Researcher: The target is a bacterial protein of the YhcH/YjgK/YiaL family. The site is mostly strands, with adjoining loops and a bit of helix, and our binder is a 65-residue minibinder.

Target sequence: MIIDKLKNASFYYGISEKIATALKYLEKTDLSEFQNGKYEIEGDDIFVIVQDYHTKPVSEGKFEAHRKYIDIQYIIKGVEKMGYTYVHNLKPSTEYDEEKDIIFLEGDGDFVTVEKGFFTIFATEDAHMPGIESKTSEYVKKAVVKIKV

Starting binder: GEEEIYEELLRIADAFRNYLRNNGLPETEESYARAEEAAKAKAPEHPELIERVAQSFRDMLEYPQ

Here is the predicted structure of the unmutated complex.
């Protein structure tokens, strides 16, 4: 799991060409004006989902993990907490959904505060619980870049 | 201004979550459609913010994070 400011994105280009492409897209594109939806960067290999929502109490959160795609989650506006732990520390609560590339899991993890201008990278073994309120429920606009493994 | 809009969106989002909880409903398109209908019946003058909140819940179903 990685967390950093977008201005430091070049430190992570060496991980893979697809991650570098995704980070460069976030650096050069003003997503604050985008409508919610899916936008292709490299077909199904790299695409971005722009979403907005209000953060929720941790008691309503669910850990999730992905098998086909890596996440880069970039906060365009607002602040949220994201839970994290190694996926095998958790007990699956659903079956893996192949169409949505998601499994939900139960257990505990550690939380980080992610604010405007920061991104996280969650690989397939990084279970995460996004969208959690920092102090009170707040509006968040987020870009989630999906990178095919 | 923008802060007043975000506070109203927050109230609507809380109303959706409370509706699902109070009715024992799962997080599904059908549940959010019911929550949207109930919210619009209660406050019919300005449906656009209710529709925006409903769409954000549906988007999270389609594109999990």
């Amino acid at each position: 799991m990685i967390i950093d400011k977008l201005k430091n994105a070049s430190f992570y280009y060496g991980i893979s060409e697809k991650i570098a492409t995704a980070l460069k897209y976030l650096e050069k594109t003003d997503l604050s004006e985008f409508q919610n939806g899916k936008y292709e960067i490299e077909g199904d290999d790299i695409f971005v989902i722009v979403q907005d929502y209000h953060t929720k109490p941790v008691s309503e959160g669910k850990f999730e993990a992905h098998r086909k795609y890596i996440d880069i989650q970039y906060i365009i506006k607002g602040v949220e907490k994201m839970g994290y732990t190694y996926v095998h520390n958790l007990k699956p609560s659903t079956e893996y959904d192949e169409e949505k590339d998601i499994i939900f899991l139960e257990g505990d993890g550690d939380f980080v505060t992610v604010e405007k201008g920061f991104f996280t990278i969650f690989a397939t073994e990084d279970a995460h619980m996004p969208g959690i309120e920092s102090k009170t429920s707040e509006y968040v606009k987020k870009a989630v870049v999906k990178i095919k493994v | 201004g923008e802060e007043e809009i975000y506070e109203e969106l927050l109230r609507i989002a809380d109303a959706f979550r409370n509706y699902l909880r109070n009715n024992g409903l799962p997080e599904t398109e059908e549940s959010y459609a019911r929550a949207e209908e109930a919210a619009k019946a209660k406050a019919p003058e300005h449906p656009e913010l209710i529709e925006r909140v409903a769409q954000s819940f549906r988007d999270m179903l389609e594109y999990p994070q």

How do they fit together?

Modeller: Every structure and outcome here is a model prediction, not an experimental result. The binder's first helix lies against target H54, with binder R17 and R21 forming salt bridges to target E60. Its third helix and C-terminal tail reach target Q51, Y53 and their neighbours.

Researcher: Is binding to the target enhanced by M60L+Y63M?

Modeller: No, it is predicted to be greatly diminished. Binder M60 originally rests on target Y53, while binder Y63 lies against target K38 and I49 and hydrogen-bonds to Q51 through the backbone. The variant cannot be placed with confidence. Branching at 60 or losing the ring at 63 could spoil the fit, but the two cannot be separated.

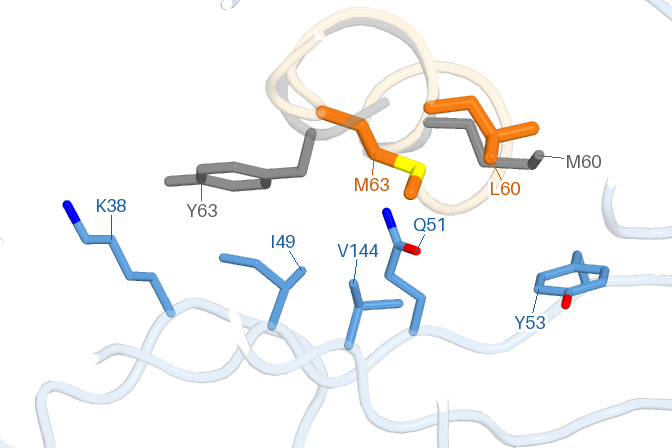
M60L+Y63M laid onto the earlier pose near target K38, I49, Q51 and Y53, with old side chains gray, new ones orange and target residues blue. The close-ups each come from a single predicted structure, whose polar contacts are dashed; a bond that most other predictions lack is treated as absent in the text.

Researcher: Does Y6E retain, exceed or fall short of the starting design's binding?

Modeller: It exceeds it in the prediction and becomes the incumbent. The tyrosine in the first helix touches target K77 and Y139 and makes a backbone hydrogen bond to H54. Glutamate instead forms a salt bridge with K77. That charge pairing may outweigh the losses, which include hydrogen bonds from binder L10 to target H54 and binder R52 to target Y139.

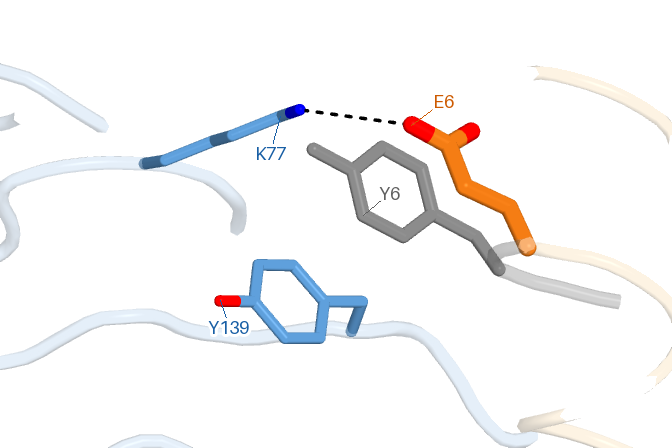
Y6E with target K77 and Y139.

Researcher: Does P64A outperform the incumbent?

Modeller: No, it is predicted to underperform badly. The tail's proline sits against target I102, and with alanine no reliable pose emerges. Proline restricts the backbone as well as supplying a nonpolar surface, so it may hold the tail in shape.

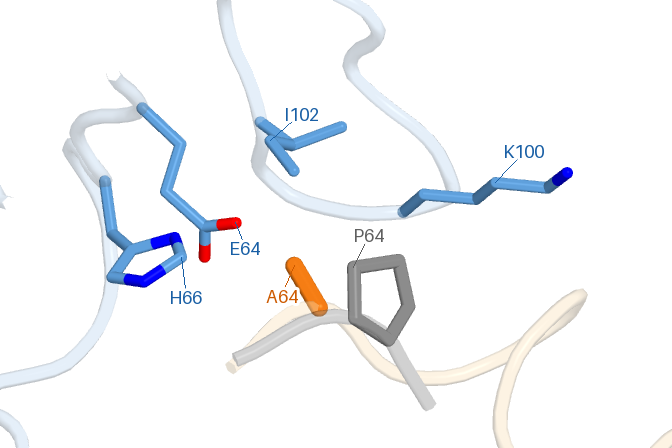
P64A with target E64, H66, K100 and I102.

Researcher: Does R17Y cost us anything?

Modeller: Yes, predicted binding drops. In the incumbent, this first-helix arginine hydrogen-bonds to target S137, while the tyrosine variant has no dependable placement. A stiff, neutral ring may be a poor substitute for a flexible, charged side chain near target E60.

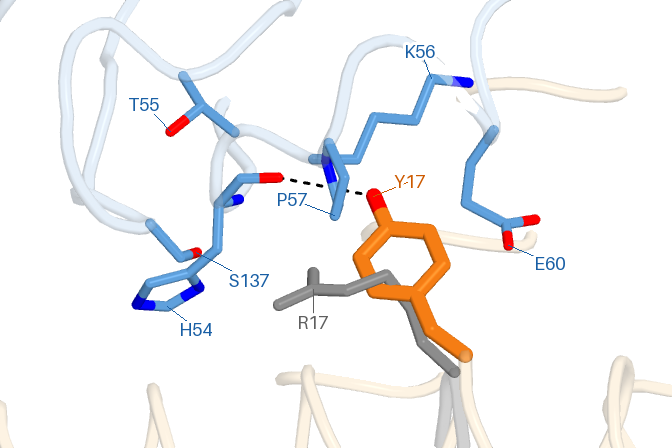
R17Y with target H54, K56, E60 and S137.

Researcher: Can I order M60F without worrying about losing binding?

Modeller: No, binding is expected to drop sharply. The methionine's contact with target Y53 gives way to an uncertain pose. Since the leucine-containing variant also fares badly, this spot may need methionine's slim, pliable chain, though only phenylalanine is tested alone.

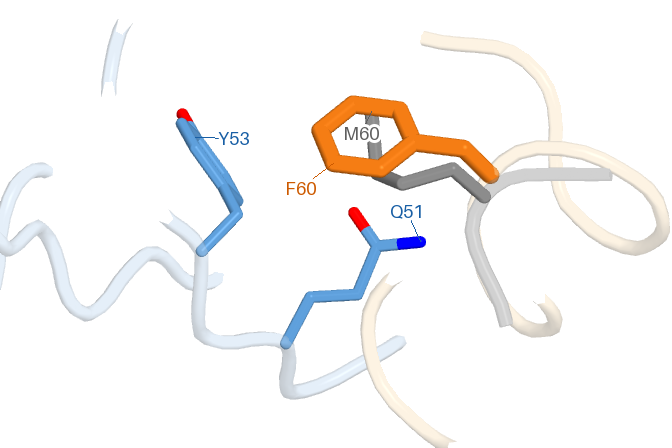
M60F with target Q51 and Y53.

Researcher: Is binding enhanced by D14K?

Modeller: No, it is essentially unaltered in the prediction, so the incumbent stays. Aspartate and lysine both just graze target S137 from the first helix, probably too lightly for the charge reversal to matter.

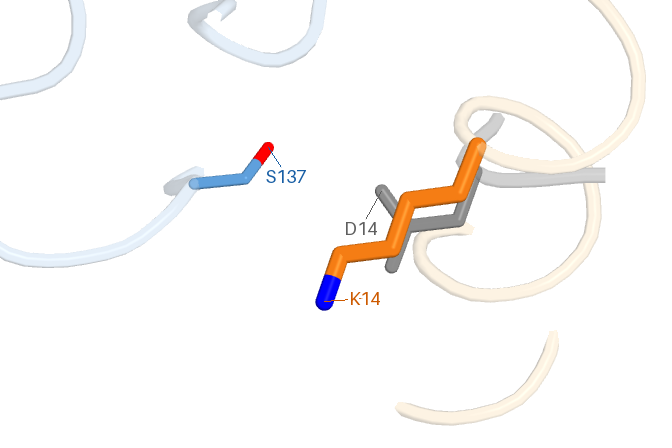
D14K with target S137.

Researcher: How does D59F compare with the incumbent?

Modeller: It far exceeds its predicted binding and takes its place. The third-helix aspartate hardly reaches target N36 and Q51, whereas phenylalanine covers N36, G37, I49 and Q51. Binder M60 and Q65 also settle against target Q51, and Q65 against V144, although binder R52 loses its salt bridge to target D52. The gain plausibly comes from a nonpolar ring lying over isoleucine and the surface that glycine leaves open.

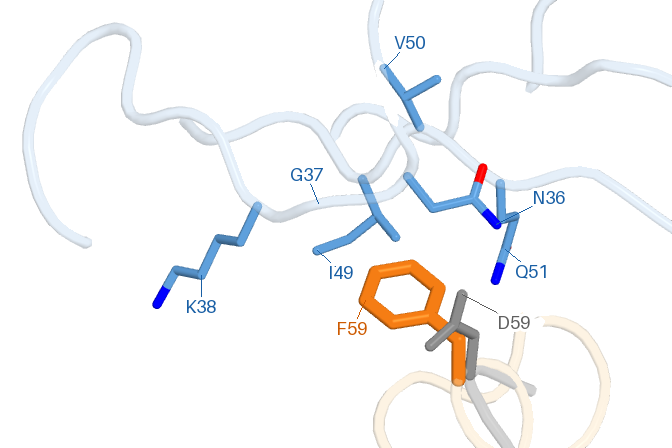
D59F with target N36, G37, I49 and Q51.

Researcher: Does S56K+E62G outperform that design?

Modeller: No, it underperforms by a wide margin in the model. At binder position 56, a hydrogen bond to target D52 becomes a salt bridge with packing, and binder R17 gains a salt bridge to target E60. But glycine at 62 loses the backbone hydrogen bond to target K100, while binder M60 leaves target Q51 and binder Q65 leaves target V144. Glycine may loosen the end of the third helix, though neither substitution is isolated.

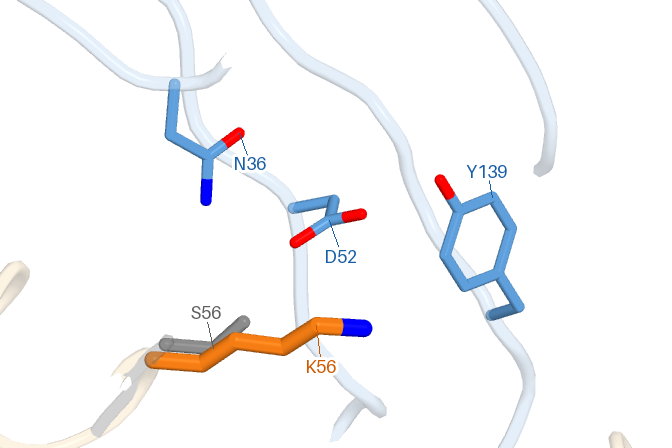
S56K with target N36, D52 and Y139.

Researcher: Is there a cost to L10I+R17H?

Modeller: Yes, a large predicted loss. Isoleucine keeps the leucine's contact with target H54 but not S137. Histidine still touches target K56, but lacks the arginine's hydrogen bond to the H54 backbone. Binder Q65 also slips off target V144. Histidine's shorter reach or isoleucine's poorer fit in a helix could be responsible.

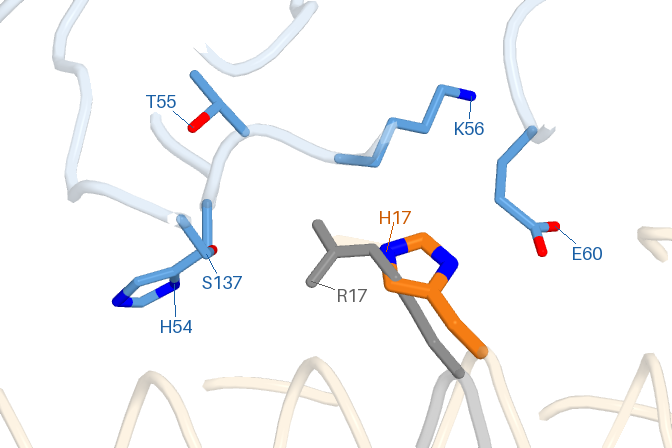
R17H with target H54, K56, E60 and S137.

Researcher: Could I order L10G+S56R without losing binding?

Modeller: Yes, binding is predicted to improve, and this is the new incumbent. Arginine replaces serine's hydrogen bond to target D52 with packing and a salt bridge. Glycine gives up leucine's packing on target H54 and S137, but binder E6 now lies against H54 and Y139 and gains a backbone hydrogen bond to H54. Binder A13, M60 and Q65 lose some packing.

Charge pairing may help, as may the room left by leucine, but neither can take sole credit. Lysine at 56 forms the same bridge in a much poorer variant, so the bridge guarantees nothing.

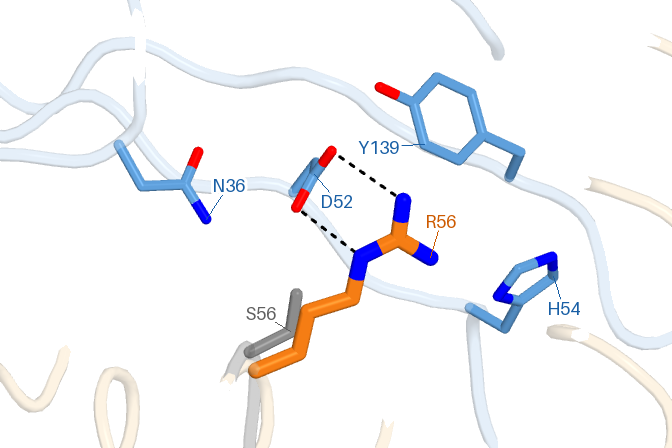
S56R with target N36, D52, H54 and Y139.

Researcher: Does E6A enhance binding?

Modeller: No, predicted binding is diminished. Alanine keeps the backbone hydrogen bond to target H54, but loses glutamate's side-chain hydrogen bond to it and the packing on H54 and Y139. A methyl group seems too short and has no polar tip.

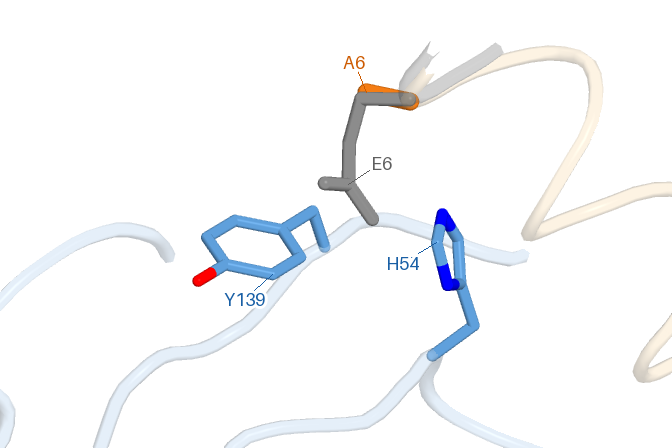
E6A with target H54 and Y139.

Researcher: Does E6I+R17Q retain, exceed or fall short of the incumbent's binding?

Modeller: It is predicted to fall short. Isoleucine preserves the contact with target Y139 and the backbone bond to H54, but cannot hydrogen-bond through its side chain. Glutamine only brushes target E60, where arginine forms a salt bridge and also leans on target K56. Either loss of polar pairing could account for the result.

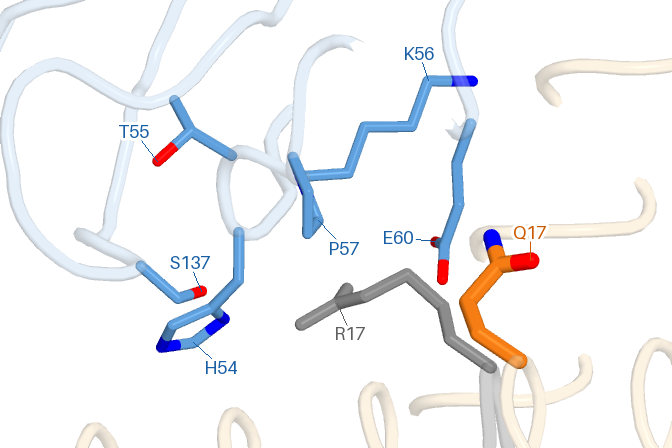
R17Q with target H54, K56, E60 and S137.

Researcher: Does Q65M outperform the incumbent?

Modeller: No, they perform alike in the prediction, and glutamine stays. The binder's terminal residue loses its side-chain hydrogen bonds to target Q51 and K142. It still nestles against target Q51, Y53, P130 and K142, with backbone hydrogen bonds to E64, H66, Q73 and H128. Shape and backbone appear to matter more here than the amide.

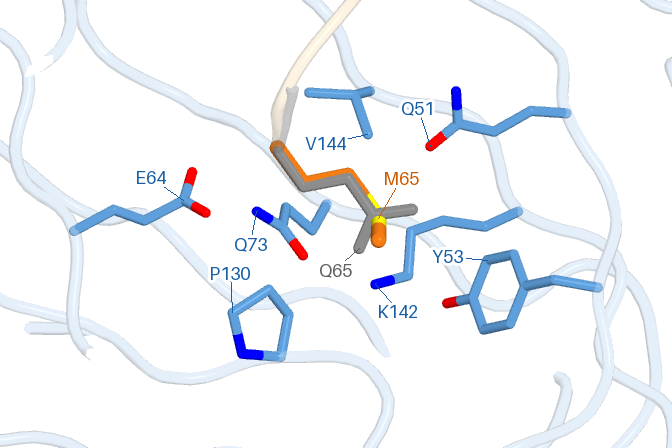
Q65M with target Q51, Y53, P130 and K142.

Researcher: Does F59Y cost us any binding?

Modeller: Yes, some predicted binding is lost. Tyrosine covers the same patch of target N36, G37, I49 and Q51, and adds hydrogen bonds to the backbone of G37 and V50, so the contacts alone do not explain it. Perhaps those bonds fail to repay the cost of stripping water from the hydroxyl.

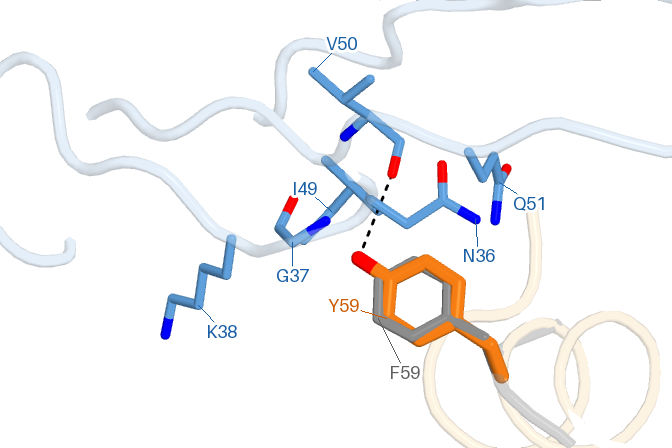
F59Y with target N36, G37, I49, V50 and Q51.

Researcher: Can I order P64V without worrying about binding?

Modeller: No, predicted binding drops. Valine keeps proline's contact with target I102 and adds one with H66. Together with the alanine result, this suggests that proline's backbone constraint matters beyond the surface it covers.

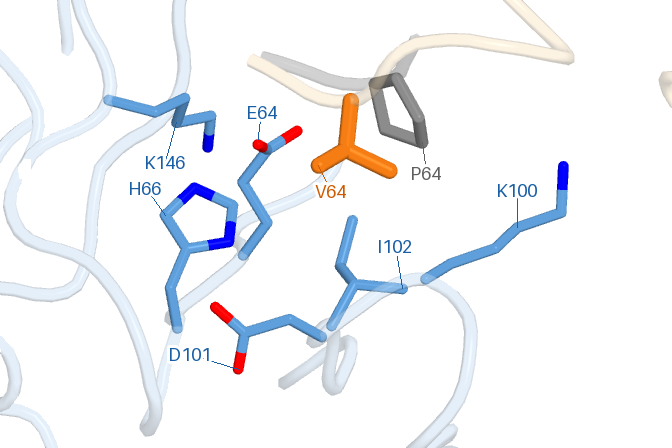
P64V with target H66 and I102.

Researcher: Is binding enhanced by L9G+R58L?

Modeller: No, the prediction is about the same, and neither is kept. Binder position 9 skims target H54 either way, and 58 has no lasting target contact. Binder G10 and A13 gain contacts with target H54, and binder R56 with target Y139. Meanwhile binder E6 loses its packing on H54, and R17 its salt bridge to target E60. These shifts may cancel out.

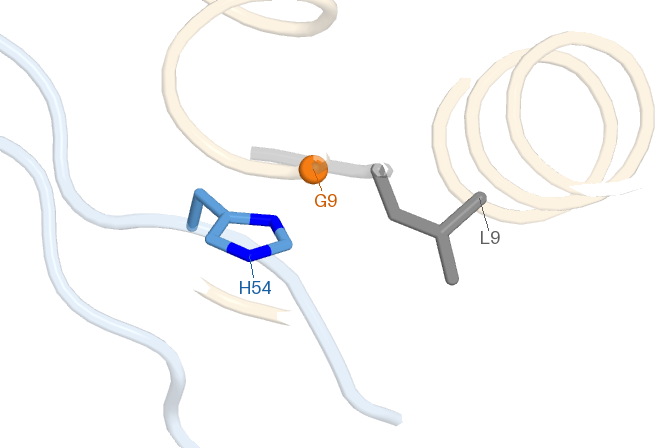
L9G with target H54.

Researcher: Where does L9I stand against the incumbent?

Modeller: It falls far short in predicted binding. Leucine's faint contact with target H54 disappears, as does binder E6's packing there. Binder Q65 loses its backbone bond to target E64 and its packing on K142. Since glycine is tolerated in the paired variant, the faint contact hardly explains this. Isoleucine's branch beside the backbone may disturb the helix and shift the binder.

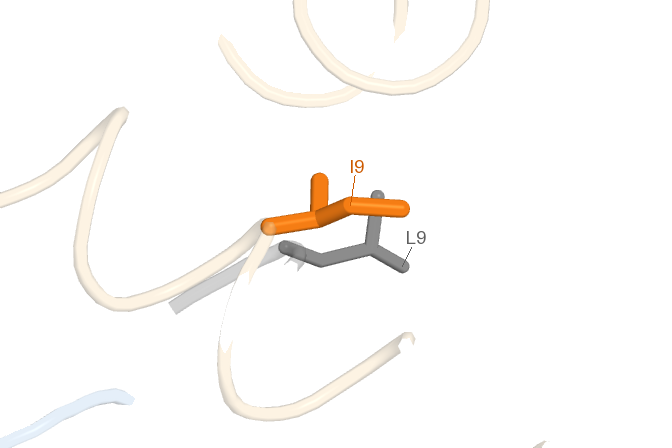
L9I, with the old binder laid onto the new pose and no target residue near enough to draw.

Researcher: Does N18D+P47A outperform the incumbent?

Modeller: No, they are predicted to perform alike, so neither is kept. Position 18 in the first helix and 47 in the third stay clear of steady target contact before and after, which fits the unchanged result.

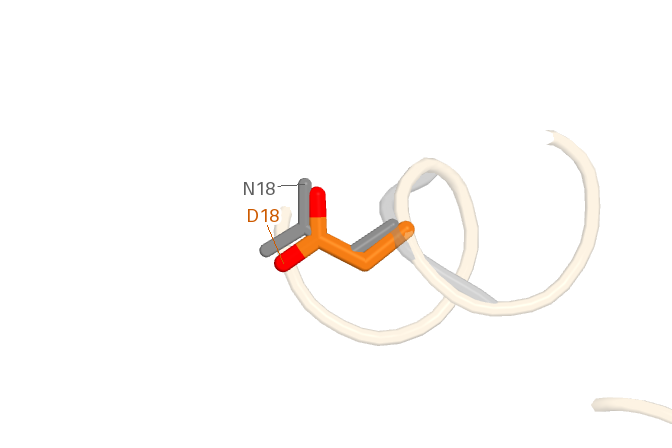
N18D, with no target residue near enough to draw.

Researcher: Which design is best overall, and what does this target want?

Modeller: The best carries Y6E+L10G+S56R+D59F. Its predicted binding is far better than the start's, and its interface is modelled with confidence.

Final binder: GEEEIEEELGRIADAFRNYLRNNGLPETEESYARAEEAAKAKAPEHPELIERVAQRFRFMLEYPQ

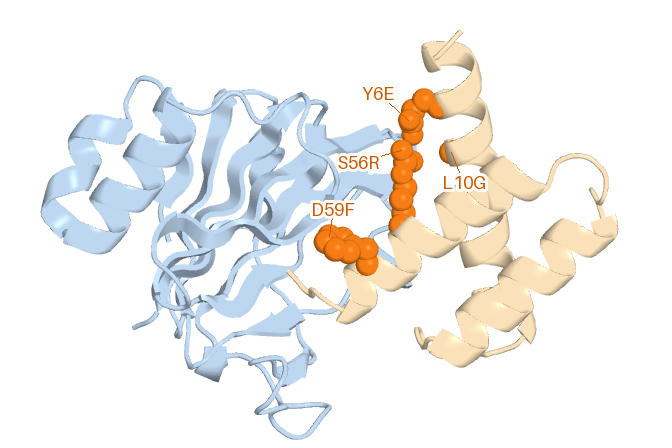
The final complex, with the target pale blue, the binder pale orange and side chains that differ from the start as orange spheres.

Modeller: The predictions favor phenylalanine at binder 59 over target N36, G37, I49 and Q51, and flexible methionine at 60 against Y53. They favor a tail with proline at 64 on target I102, and glutamine or methionine at 65 with its backbone bonds intact. Binder E62, by target K100, and Y63, by K38 and I49, look worth keeping, though each is changed only in a pair.

Around that core, they favor glutamate at binder 6 by target H54 and Y139, arginine at 17 by target E60, and arginine at 56 by target D52, the last together with glycine at 10. Binder R21 with target E60 and binder E27 with target K56 add untested salt bridges.

They disfavor isoleucine at 9, alanine at 6, tyrosine at 17 or 59, phenylalanine at 60, and alanine or valine at 64. Extra contacts alone are a poor guide, since F59Y and P64V both add them and lose predicted binding.